Design review of an antibody Fv against S-adenosylmethionine decarboxylase proenzyme

The target, S-adenosylmethionine decarboxylase proenzyme from Pseudomonadota: MSTPPRHPHGRHLLLDLAGIVPARLTDPAQLEAALRDAARLAGATVLSAHFHHFGEGGGVTGVLLLSESHISIHTWPEHGFAAVDIFMCGGTRPERAAESIAAALEAGHARQHDMPRGKRPDGAGDGA

The starting Fv: VH: QVQLQETGGGLVQPGGSMKISCVTSGFTLKFNSMSWVRQSPGKGLEWVAEILSPSFSSTTYYAPSVKGRFTVSRDDSQNMVYLQMNNLRAEDTGIYYCAQFDFPQRGFLYWGQGTTVTVSS VL: DIVLTQTPLTLPVSPGQRATISCRASQSVDGTLITLLNWYQQKPGQPPKLLVHAASKLASGVPARFSGSGSGTDFTLTIHPVEPEDFATYYCQQVIADPWTFGGGTKLEIK

Predicted complex (target, then binder):
């Protein structure tokens, strides 16, 4: 059991996925389902979703709004590539979402960058 | 021929520490998430800890019953997964299995034979 | 935590008969794409062996006499017909939510 931080504390995972069969990157309903499963695995609660398909053969851009922030995706079927961002707070497990999305898309390669969020630019809460 | 083999179990007093190991072969460890699962007569099968592949920052997750006391780690160059167990309690007694989570099936596909940890005065 | 309750705890059956094992979850284990409920078999002195994943899909090498079914909170493993090598303990497991949890087990015994 973890203690909540004294200030906003979130994690922003930037996930690049490659080696994906293009057909897995063109269906907004299937991508939404994958992100909804990922959110549940991370311990997050889905509020709403919006996904846009760029036309026949084109990619999808979409966002899943969460009580714990959001997950977004943008796909490039022509490159077999998806860019995902997973922003979560509140004791969630964002890496479970990242791993779930990579598996759902059957990505051949994954690269993740992890960015802590919540440090105030005005210095408030730094103990000064 | 995937093989997982746990070592390092034994008898330890309450409050003591123990490190157990899992040697892997027959698959590429660095591409896989690995877990420890324990089994006892009182609690049955219990997932204990997970360490994700380096592609997901080797992030660790713990069951509430062990969080803060146990640390899972990996050495992919040596095909090893470890579980450091501190401040051991009687309820930690059991057989500890190393298991490979198969993400396409979302289940534990490969298991070691287990190593027994006994926490007793 | 999602609690999985298995019934019965012990199931006496004769070879050739049908065995039915129930797993009830305290919360839905359905995902959007797949149901995240597994079944394992464990024989004495051995680790668990994955039998069924996604509630109903047989793992590789598992005989067709095993079947899984159910959704939401209610799941069943059926063995039909029971063979002598099937006497073992069976566990359900959910992997939808942390911590991942197992049922308490059902021991299939010779009647």
């Amino acid at each position: 059991m973890s203690t909540p931080p004294r200030h906003p504390h979130g994690r922003h995972l930037l996930l690049d996925l490659a080696g994906i069969v293009p057909a897995r990157l063109t269906d907004p309903a299937q991508l939404e389902a994958a992100l909804r499963d990922a959110a549940r695995l991370a311990g997050a609660t889905v509020l709403s979703a919006h996904f846009h398909h760029f036309g026949e053969g084109g990619g999808v851009t979409g966002v899943l709004l969460l009580s714990e922030s959001h997950i977004s995706i943008h796909t490039w079927p022509e490159h077999g590539f998806a860019a995902v961002d997973i922003f979560m707070c509140g004791g969630t497990r964002p890496e479970r979402a990242a791993e779930s999305i990579a598996a759902a898309l059957e990505a051949g390669h994954a690269r993740q960058h992890d960015m802590p969020r919540g440090k105030r630019p005005d210095g408030a809460g730094d103990g000064a | 021929q995937v093989q997982l083999q746990e070592t390092g179990g034994g008898l330890v007093q309450p409050g003591g520490s123990m490190k157990i190991s899992c040697v892997t072969s027959g698959f590429t460890l660095k591409f896989n998430s690995m877990s420890w699962v324990r089994q006892s007569p009182g609690k049955g099968l219990e997932w204990v800890a997970e360490i994700l592949s380096p592609s997901f920052s080797s992030t660790t997750y713990y069951a509430p019953s062990v969080k803060g006391r146990f640390t899972v780690s990996r050495d992919d160059s040596q095909n090893m997964v470890y579980l450091q167990m501190n401040n051991l309690r009687a309820e930690d007694t059991g057989i500890y299995y190393c298991a490979q989570f198969d993400f396409p099936q979302r289940g534990f596909l490969y298991w070691g034979q287990g190593t027994t940890v006994t926490v007793s005065s | 935590d999602i609690v999985l309750t298995q019934t019965p705890l012990t199931l006496p059956v004769s070879p050739g008969q049908r065995a039915t094992i129930s797993c009830r979850a305290s919360q839905s284990v359905d995902g959007t794409l797949i149901t995240l409920l597994n079944w394992y078999q464990q024989k004495p002195g051995q680790p668990p062996k994955l039998l069924v994943h996604a509630a109903s899909k047989l793992a590789s090498g598992v005989p067709a006499r095993f079947s899984g079914s159910g959704s939401g909170t209610d799941f069943t493993l059926t063995i039909h017909p029971v063979e002598p090598e099937d006497f073992a303990t069976y566990y359900c497991q959910q992997v939808i939510a942390d911590p991942w949890t197992f049922g308490g087990g059902t021991k299939l015994e010779i009647k």

Numbering is sequential along each chain. Binder residues carry the label VH or VL, and unlabelled residues belong to the target. All structures and binding changes described here are computed predictions, not experimental observations.

The site is largely helical and rich in charged residues. On one helix, Ala33, Ala34 and Asp37 meet CDR-L1, while Arg40 meets both CDR-L1 and CDR-L3. A second helix presents Glu95, Arg96 and Glu99 to VH and CDR-L3, flanked by Arg93 in a loop and Gln112 in a strand. Each round alters the incumbent, the best design so far, and is judged against it.

Round 1. Changing VL leucine 36 to phenylalanine and VL aspartate 98 to lysine is predicted to weaken binding greatly, and the starting design stays. VL Leu36 only grazes Leu41, but VL Asp98, in CDR-L3, forms salt bridges with Arg93 and Arg96. The variant cannot be placed reliably on the target. A lysine facing these arginines would turn attraction into repulsion, though the phenylalanine may also contribute.

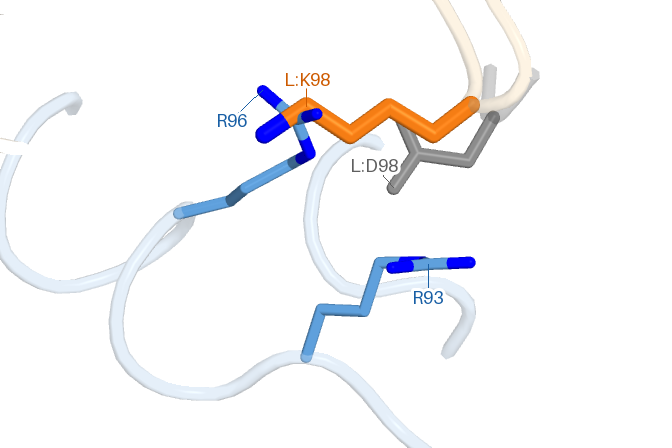
VL aspartate 98 to lysine, laid onto the earlier pose near Arg93 and Arg96, with the old side chain gray, the new one orange and target residues blue. Dashes in these pictures mark polar contacts in a single prediction; the text counts only contacts that most of the models share.

Round 2. VH serine 33 to arginine, in CDR-H1, is predicted to weaken binding sharply and is dropped. The serine donates a hydrogen bond to Glu99, whereas the arginine variant has no dependable pose. Although its charge complements Glu99, arginine is probably too long for the space and may bring positive charge near Arg96.

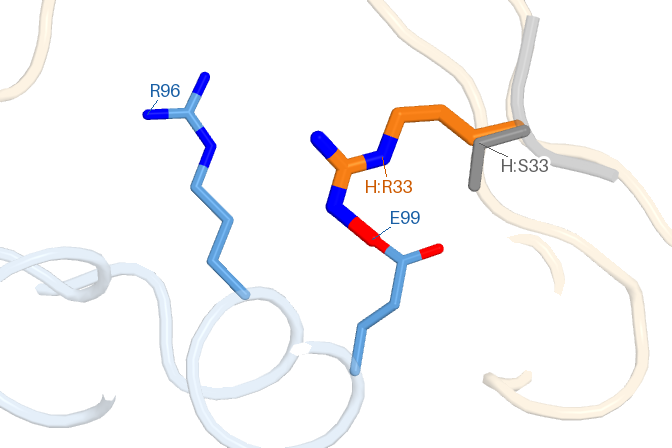
VH serine 33 to arginine, with Arg96 and Glu99.

Round 3. Together, VL threonine 32 to glutamate and VL serine 56 to threonine are predicted to strengthen binding, and both enter the incumbent. In CDR-L1, VL Glu32 gives up the threonine's side-chain hydrogen bond to Asp37 but keeps the backbone one, and extends its packing from Ala33 to Arg36 and Asp37. VL position 56, in CDR-L2, has no lasting contact with the target before or after. The broader packing is the likelier cause, but the changes are not tested separately.

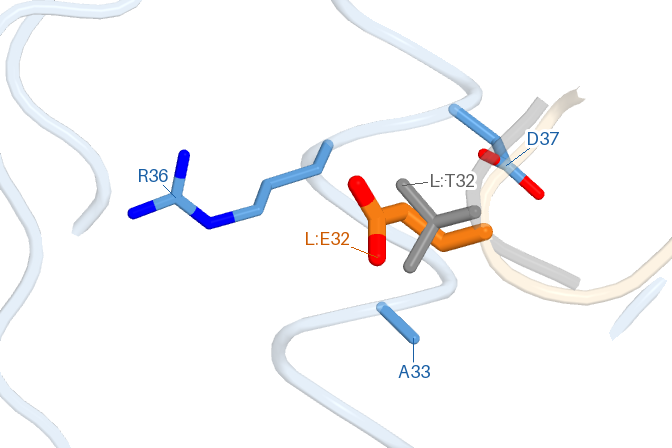
VL threonine 32 to glutamate, with Ala33, Arg36 and Asp37.

Round 4. With VH arginine 106 changed to isoleucine, binding is predicted to weaken greatly, so the incumbent stands. This CDR-H3 arginine only brushes Leu41, Ser100 and Ala103, yet its replacement leaves the complex uncertain. Such light contacts do not explain so large an effect.

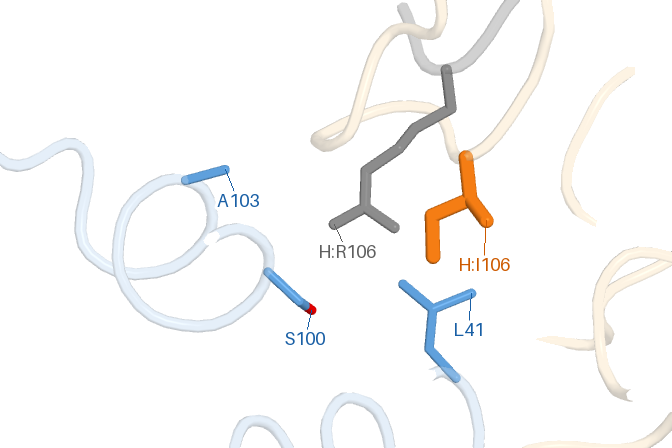
VH arginine 106 to isoleucine, with Leu41, Ser100 and Ala103.

Round 5. VH phenylalanine 103 to tyrosine, paired with VL glycine 31 to alanine, is predicted to weaken binding severely, and neither is kept. VH Phe103 rests against Glu99 and VL Gly31 lies at the edge of Asp37, while the variant has no reliable placement. Either the added hydroxyl or the added methyl could crowd the interface, and losing glycine may also restrict the CDR-L1 backbone.

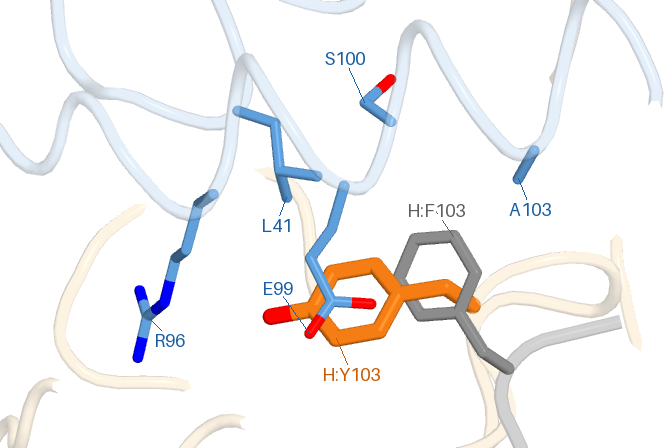
VH phenylalanine 103 to tyrosine, with Arg96, Glu99 and Ala103 among the nearby target residues.

Round 6. Changing VL glycine 31 to tryptophan and VL aspartate 98 to phenylalanine is predicted to weaken binding greatly, leaving the incumbent in place. No credible pose emerges. A bulky ring replaces the glycine beside Asp37, and phenylalanine cannot form the salt bridges to Arg93 and Arg96. Either could account for the loss.

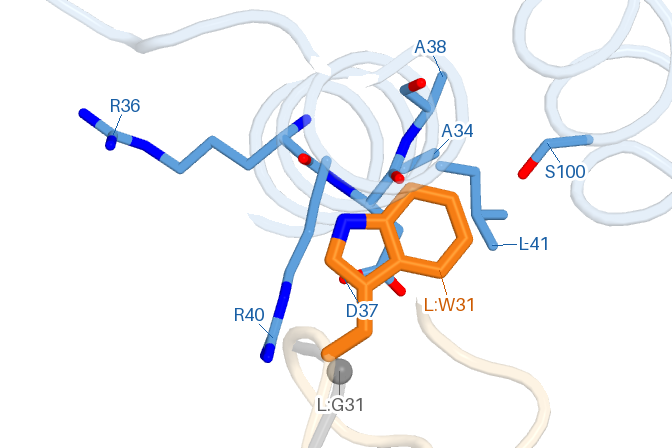
VL glycine 31 to tryptophan, laid onto the earlier pose near Asp37, Arg40 and Leu41.

Round 7. VH serine 33 to threonine with VL leucine 33 to phenylalanine is predicted to weaken binding sharply, and the pair is set aside. In the incumbent, VH Ser33 touches Glu99 lightly, while VL Leu33 covers Ala33 and Ala34 and hydrogen-bonds to Asp37 through its backbone. The variant's position is unresolved. A branched side chain or a rigid ring may fit poorly here, but their effects cannot be separated.

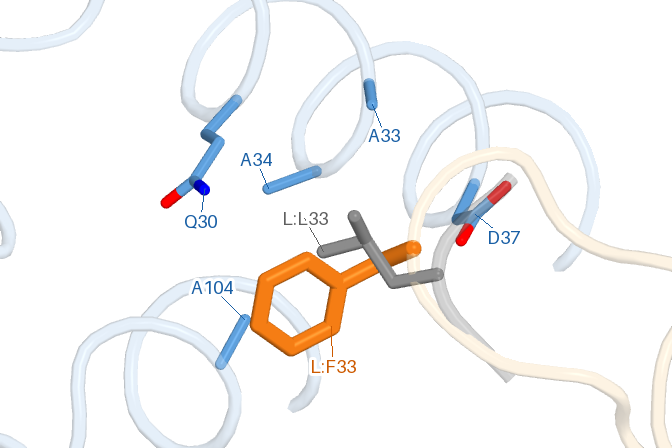
VL leucine 33 to phenylalanine, with Ala33, Ala34 and Asp37.

Round 8. VL glutamate 32 to tyrosine is predicted to leave binding about the same, so the glutamate stays. Tyrosine lies against Ala33, Arg36 and Asp37 just as glutamate does, and keeps the backbone hydrogen bond to Asp37. This suggests that reach along the helix matters more here than negative charge.

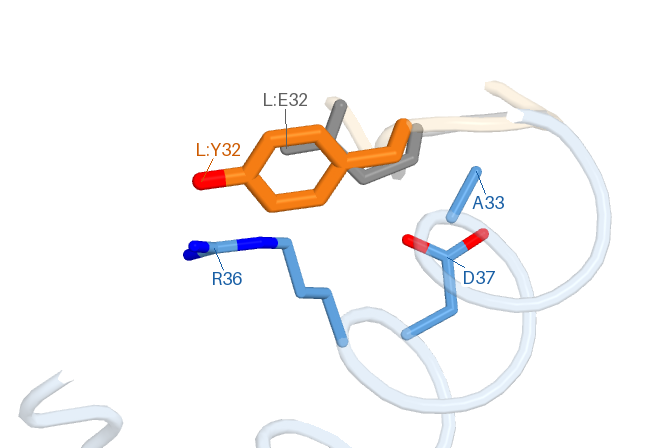
VL glutamate 32 to tyrosine, with Ala33, Arg36 and Asp37.

Round 9. Predicted binding is essentially unchanged by VL aspartate 98 to glutamate, and the aspartate is retained. The longer side chain preserves the salt bridges to Arg93 and Arg96 and adds packing against Arg96. These flexible arginines appear to accommodate a carboxylate at either length.

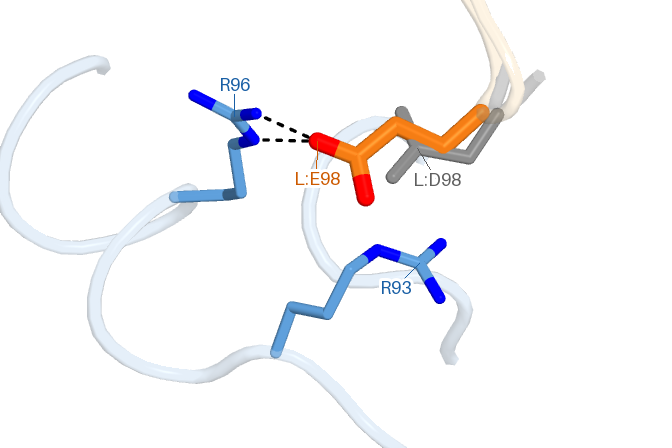
VL aspartate 98 to glutamate, with Arg93 and Arg96.

Round 10. Changing both VH serine 55 and VH arginine 106 to glutamine is predicted to weaken binding greatly, and the incumbent holds. VH Ser55, in CDR-H2, just reaches Gln112, and VH Arg106 skims Leu41, Ser100 and Ala103. The variant yields no trustworthy complex. As in round 4, the arginine is lost, hinting that its charge or its support of the loop matters, although VH Gln55 may share responsibility.

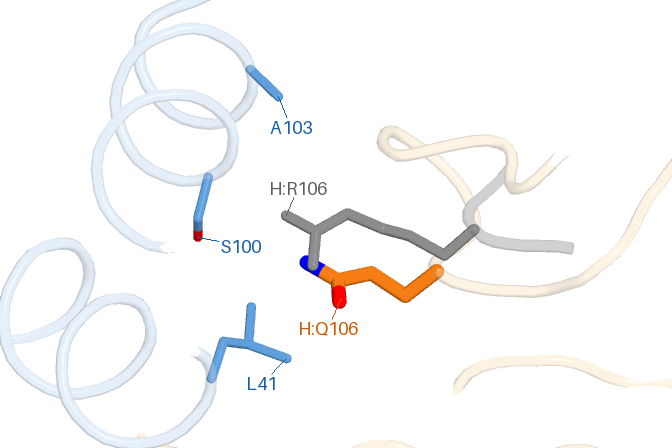
VH arginine 106 to glutamine, with Leu41, Ser100 and Ala103.

Round 11. VH phenylalanine 103 to arginine, combined with VL aspartate 98 to tyrosine, is predicted to weaken binding severely and is not adopted. The ring that lies against Glu99 and the carboxylate that pairs with Arg93 and Arg96 are both removed, and the pose becomes uncertain. The result fits a need for an acid at VL position 98, though each loss of that acid comes with another change.

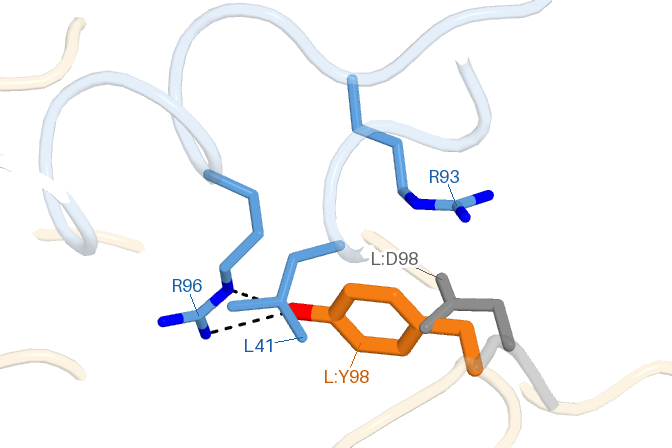
VL aspartate 98 to tyrosine, with Leu41, Arg93 and Arg96.

Round 12. VL leucine 36 to tyrosine, in CDR-L1, is predicted to strengthen binding and joins the incumbent. Leucine contacts only Leu41, whereas tyrosine keeps that contact, lies against Asp37 and hydrogen-bonds to it. Nearby, VL Leu33 takes up packing against Asp37 as VL Glu32 loses it. Tyrosine seems to suit this spot by offering a ring to the hydrophobic residue and a hydroxyl to the acidic one.

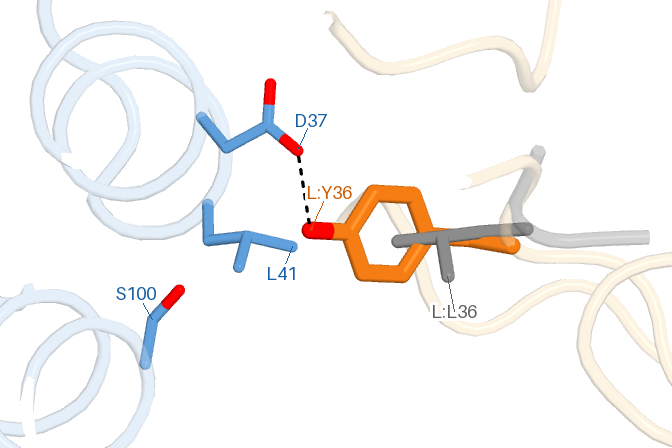
VL leucine 36 to tyrosine, with Asp37, Leu41 and Ser100.

Round 13. VL leucine 33 to arginine makes little difference to predicted binding, so the leucine remains. Arginine keeps the contacts with Ala33 and Ala34 and the backbone hydrogen bond to Asp37, but trades packing against Asp37 for Ala104. Elsewhere, VH Tyr61 gains a hydrogen bond to the Arg96 backbone. The arginine's aliphatic stem probably stands in for leucine, and no salt bridge appears.

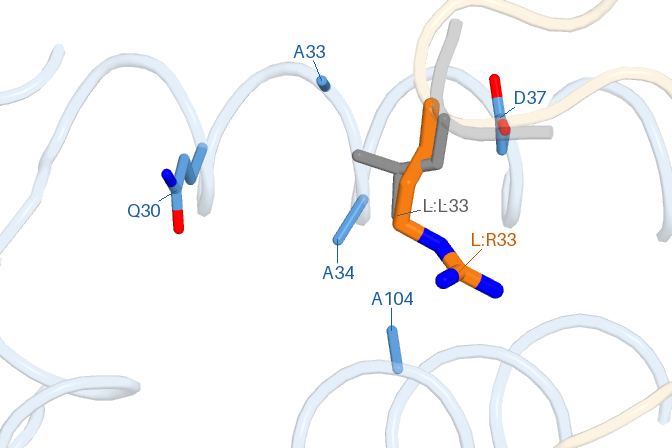
VL leucine 33 to arginine, with Ala33, Ala34, Asp37 and Ala104.

Round 14. Changing VH phenylalanine 103 to alanine and VH proline 104 to arginine is predicted to strengthen binding greatly, and both are carried forward. VH Ala103 still contacts Glu99. Where the proline has no persistent contact, VH Arg104 lies along the target's Ala103 and Glu106 and hydrogen-bonds to the Glu106 backbone. VH Phe56 gains Ala102 and Ala110, and VH Tyr61 bonds to the Arg96 backbone, while VH Leu52 leaves Glu99. Removing a ring and a proline may let CDR-H3 settle differently, but the credit belongs to the pair.

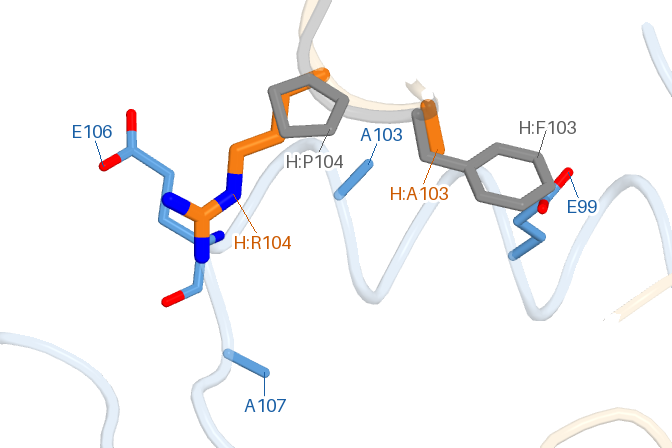
VH phenylalanine 103 to alanine and VH proline 104 to arginine, with the target's Glu99, Ala103, Glu106 and Ala107.

Round 15. VH phenylalanine 56 to valine, together with VH arginine 104 to leucine, is predicted to weaken binding sharply, and the incumbent is kept. In CDR-H2, the phenylalanine spans Ala98, Glu99, Ala102 and Ala110, while valine instead contacts Glu95 and makes a backbone hydrogen bond to Gln112. VH Leu104 still touches Glu106 but loses the hydrogen bond and the contact with Ala103. The bonds from VH Ser57 to Gln112 and from VH Tyr61 to the Arg96 backbone also disappear. Reduced coverage and lost hydrogen bonds plausibly both contribute.

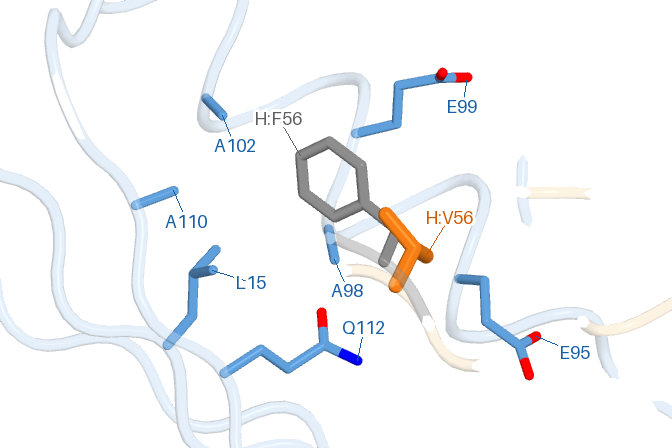
VH phenylalanine 56 to valine, with Glu95, Ala98, Glu99, Ala102, Ala110 and Gln112.

Round 16. VH serine 33 to tryptophan is predicted to weaken binding and is discarded. The ring presses against Glu99 in place of the serine's hydrogen bond. VL Asp30 gains a backbone hydrogen bond to Arg40, but VH Arg106 comes near the similarly charged Arg96. Taken with the arginine and threonine variants, this suggests that the position prefers a very small polar side chain.

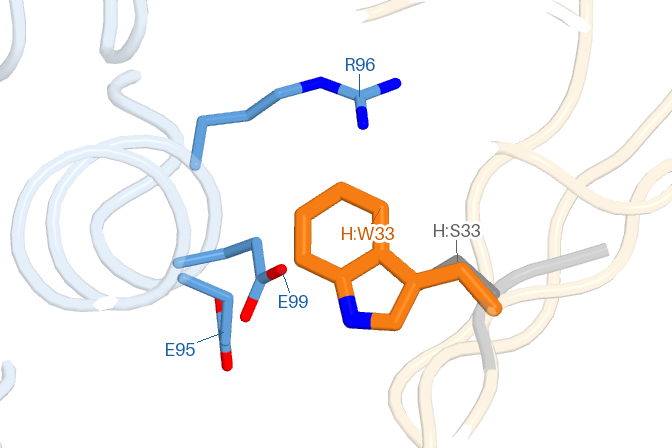
VH serine 33 to tryptophan, with Glu95, Arg96 and Glu99.

The best design overall comes from round 14 and is predicted to bind far more strongly than the start, with a confidently modelled interface. It carries the new residues VH Ala103, VH Arg104, VL Glu32, VL Tyr36 and VL Thr56.

Its sequence: VH: QVQLQETGGGLVQPGGSMKISCVTSGFTLKFNSMSWVRQSPGKGLEWVAEILSPSFSSTTYYAPSVKGRFTVSRDDSQNMVYLQMNNLRAEDTGIYYCAQFDARQRGFLYWGQGTTVTVSS VL: DIVLTQTPLTLPVSPGQRATISCRASQSVDGELITYLNWYQQKPGQPPKLLVHAATKLASGVPARFSGSGSGTDFTLTIHPVEPEDFATYYCQQVIADPWTFGGGTKLEIK

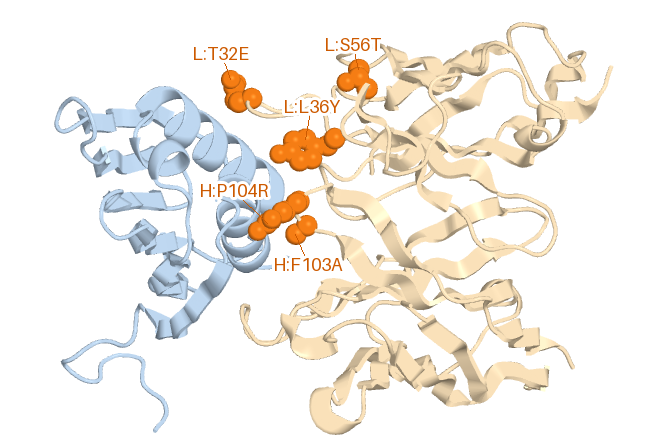
The final complex, with the target pale blue, the binder pale orange and side chains that differ from the start as orange spheres.

The predictions favor a binder that spans both helices. Around Asp37, they favor tyrosine at VL 36 for combined packing and hydrogen bonding, and CDR-L1 backbone bonds from VL 32 and 33. The side chains there have some latitude: glutamate or tyrosine at VL 32, and leucine or arginine at VL 33. Opposite Arg93 and Arg96, either acid serves at VL 98.

Along the second helix, the favored arrangement is serine at VH 33 facing Glu99, phenylalanine at VH 56 over the alanine-rich patch, and alanine at VH 103 paired with arginine at VH 104 reaching Glu106. VH Glu50 and VL Trp100 also engage Arg96, VH Thr59 and VH Tyr61 bond to Glu95, and VH Ser57 bonds to Gln112, though none of these is varied.

The clearest things to avoid are bulk at VH 33 and replacing VH Arg106, despite its modest contacts. On the less certain evidence of paired changes, the predictions also disfavor losing the acid at VL 98, enlarging VL Gly31, and shrinking VH Phe56 while removing VH Arg104.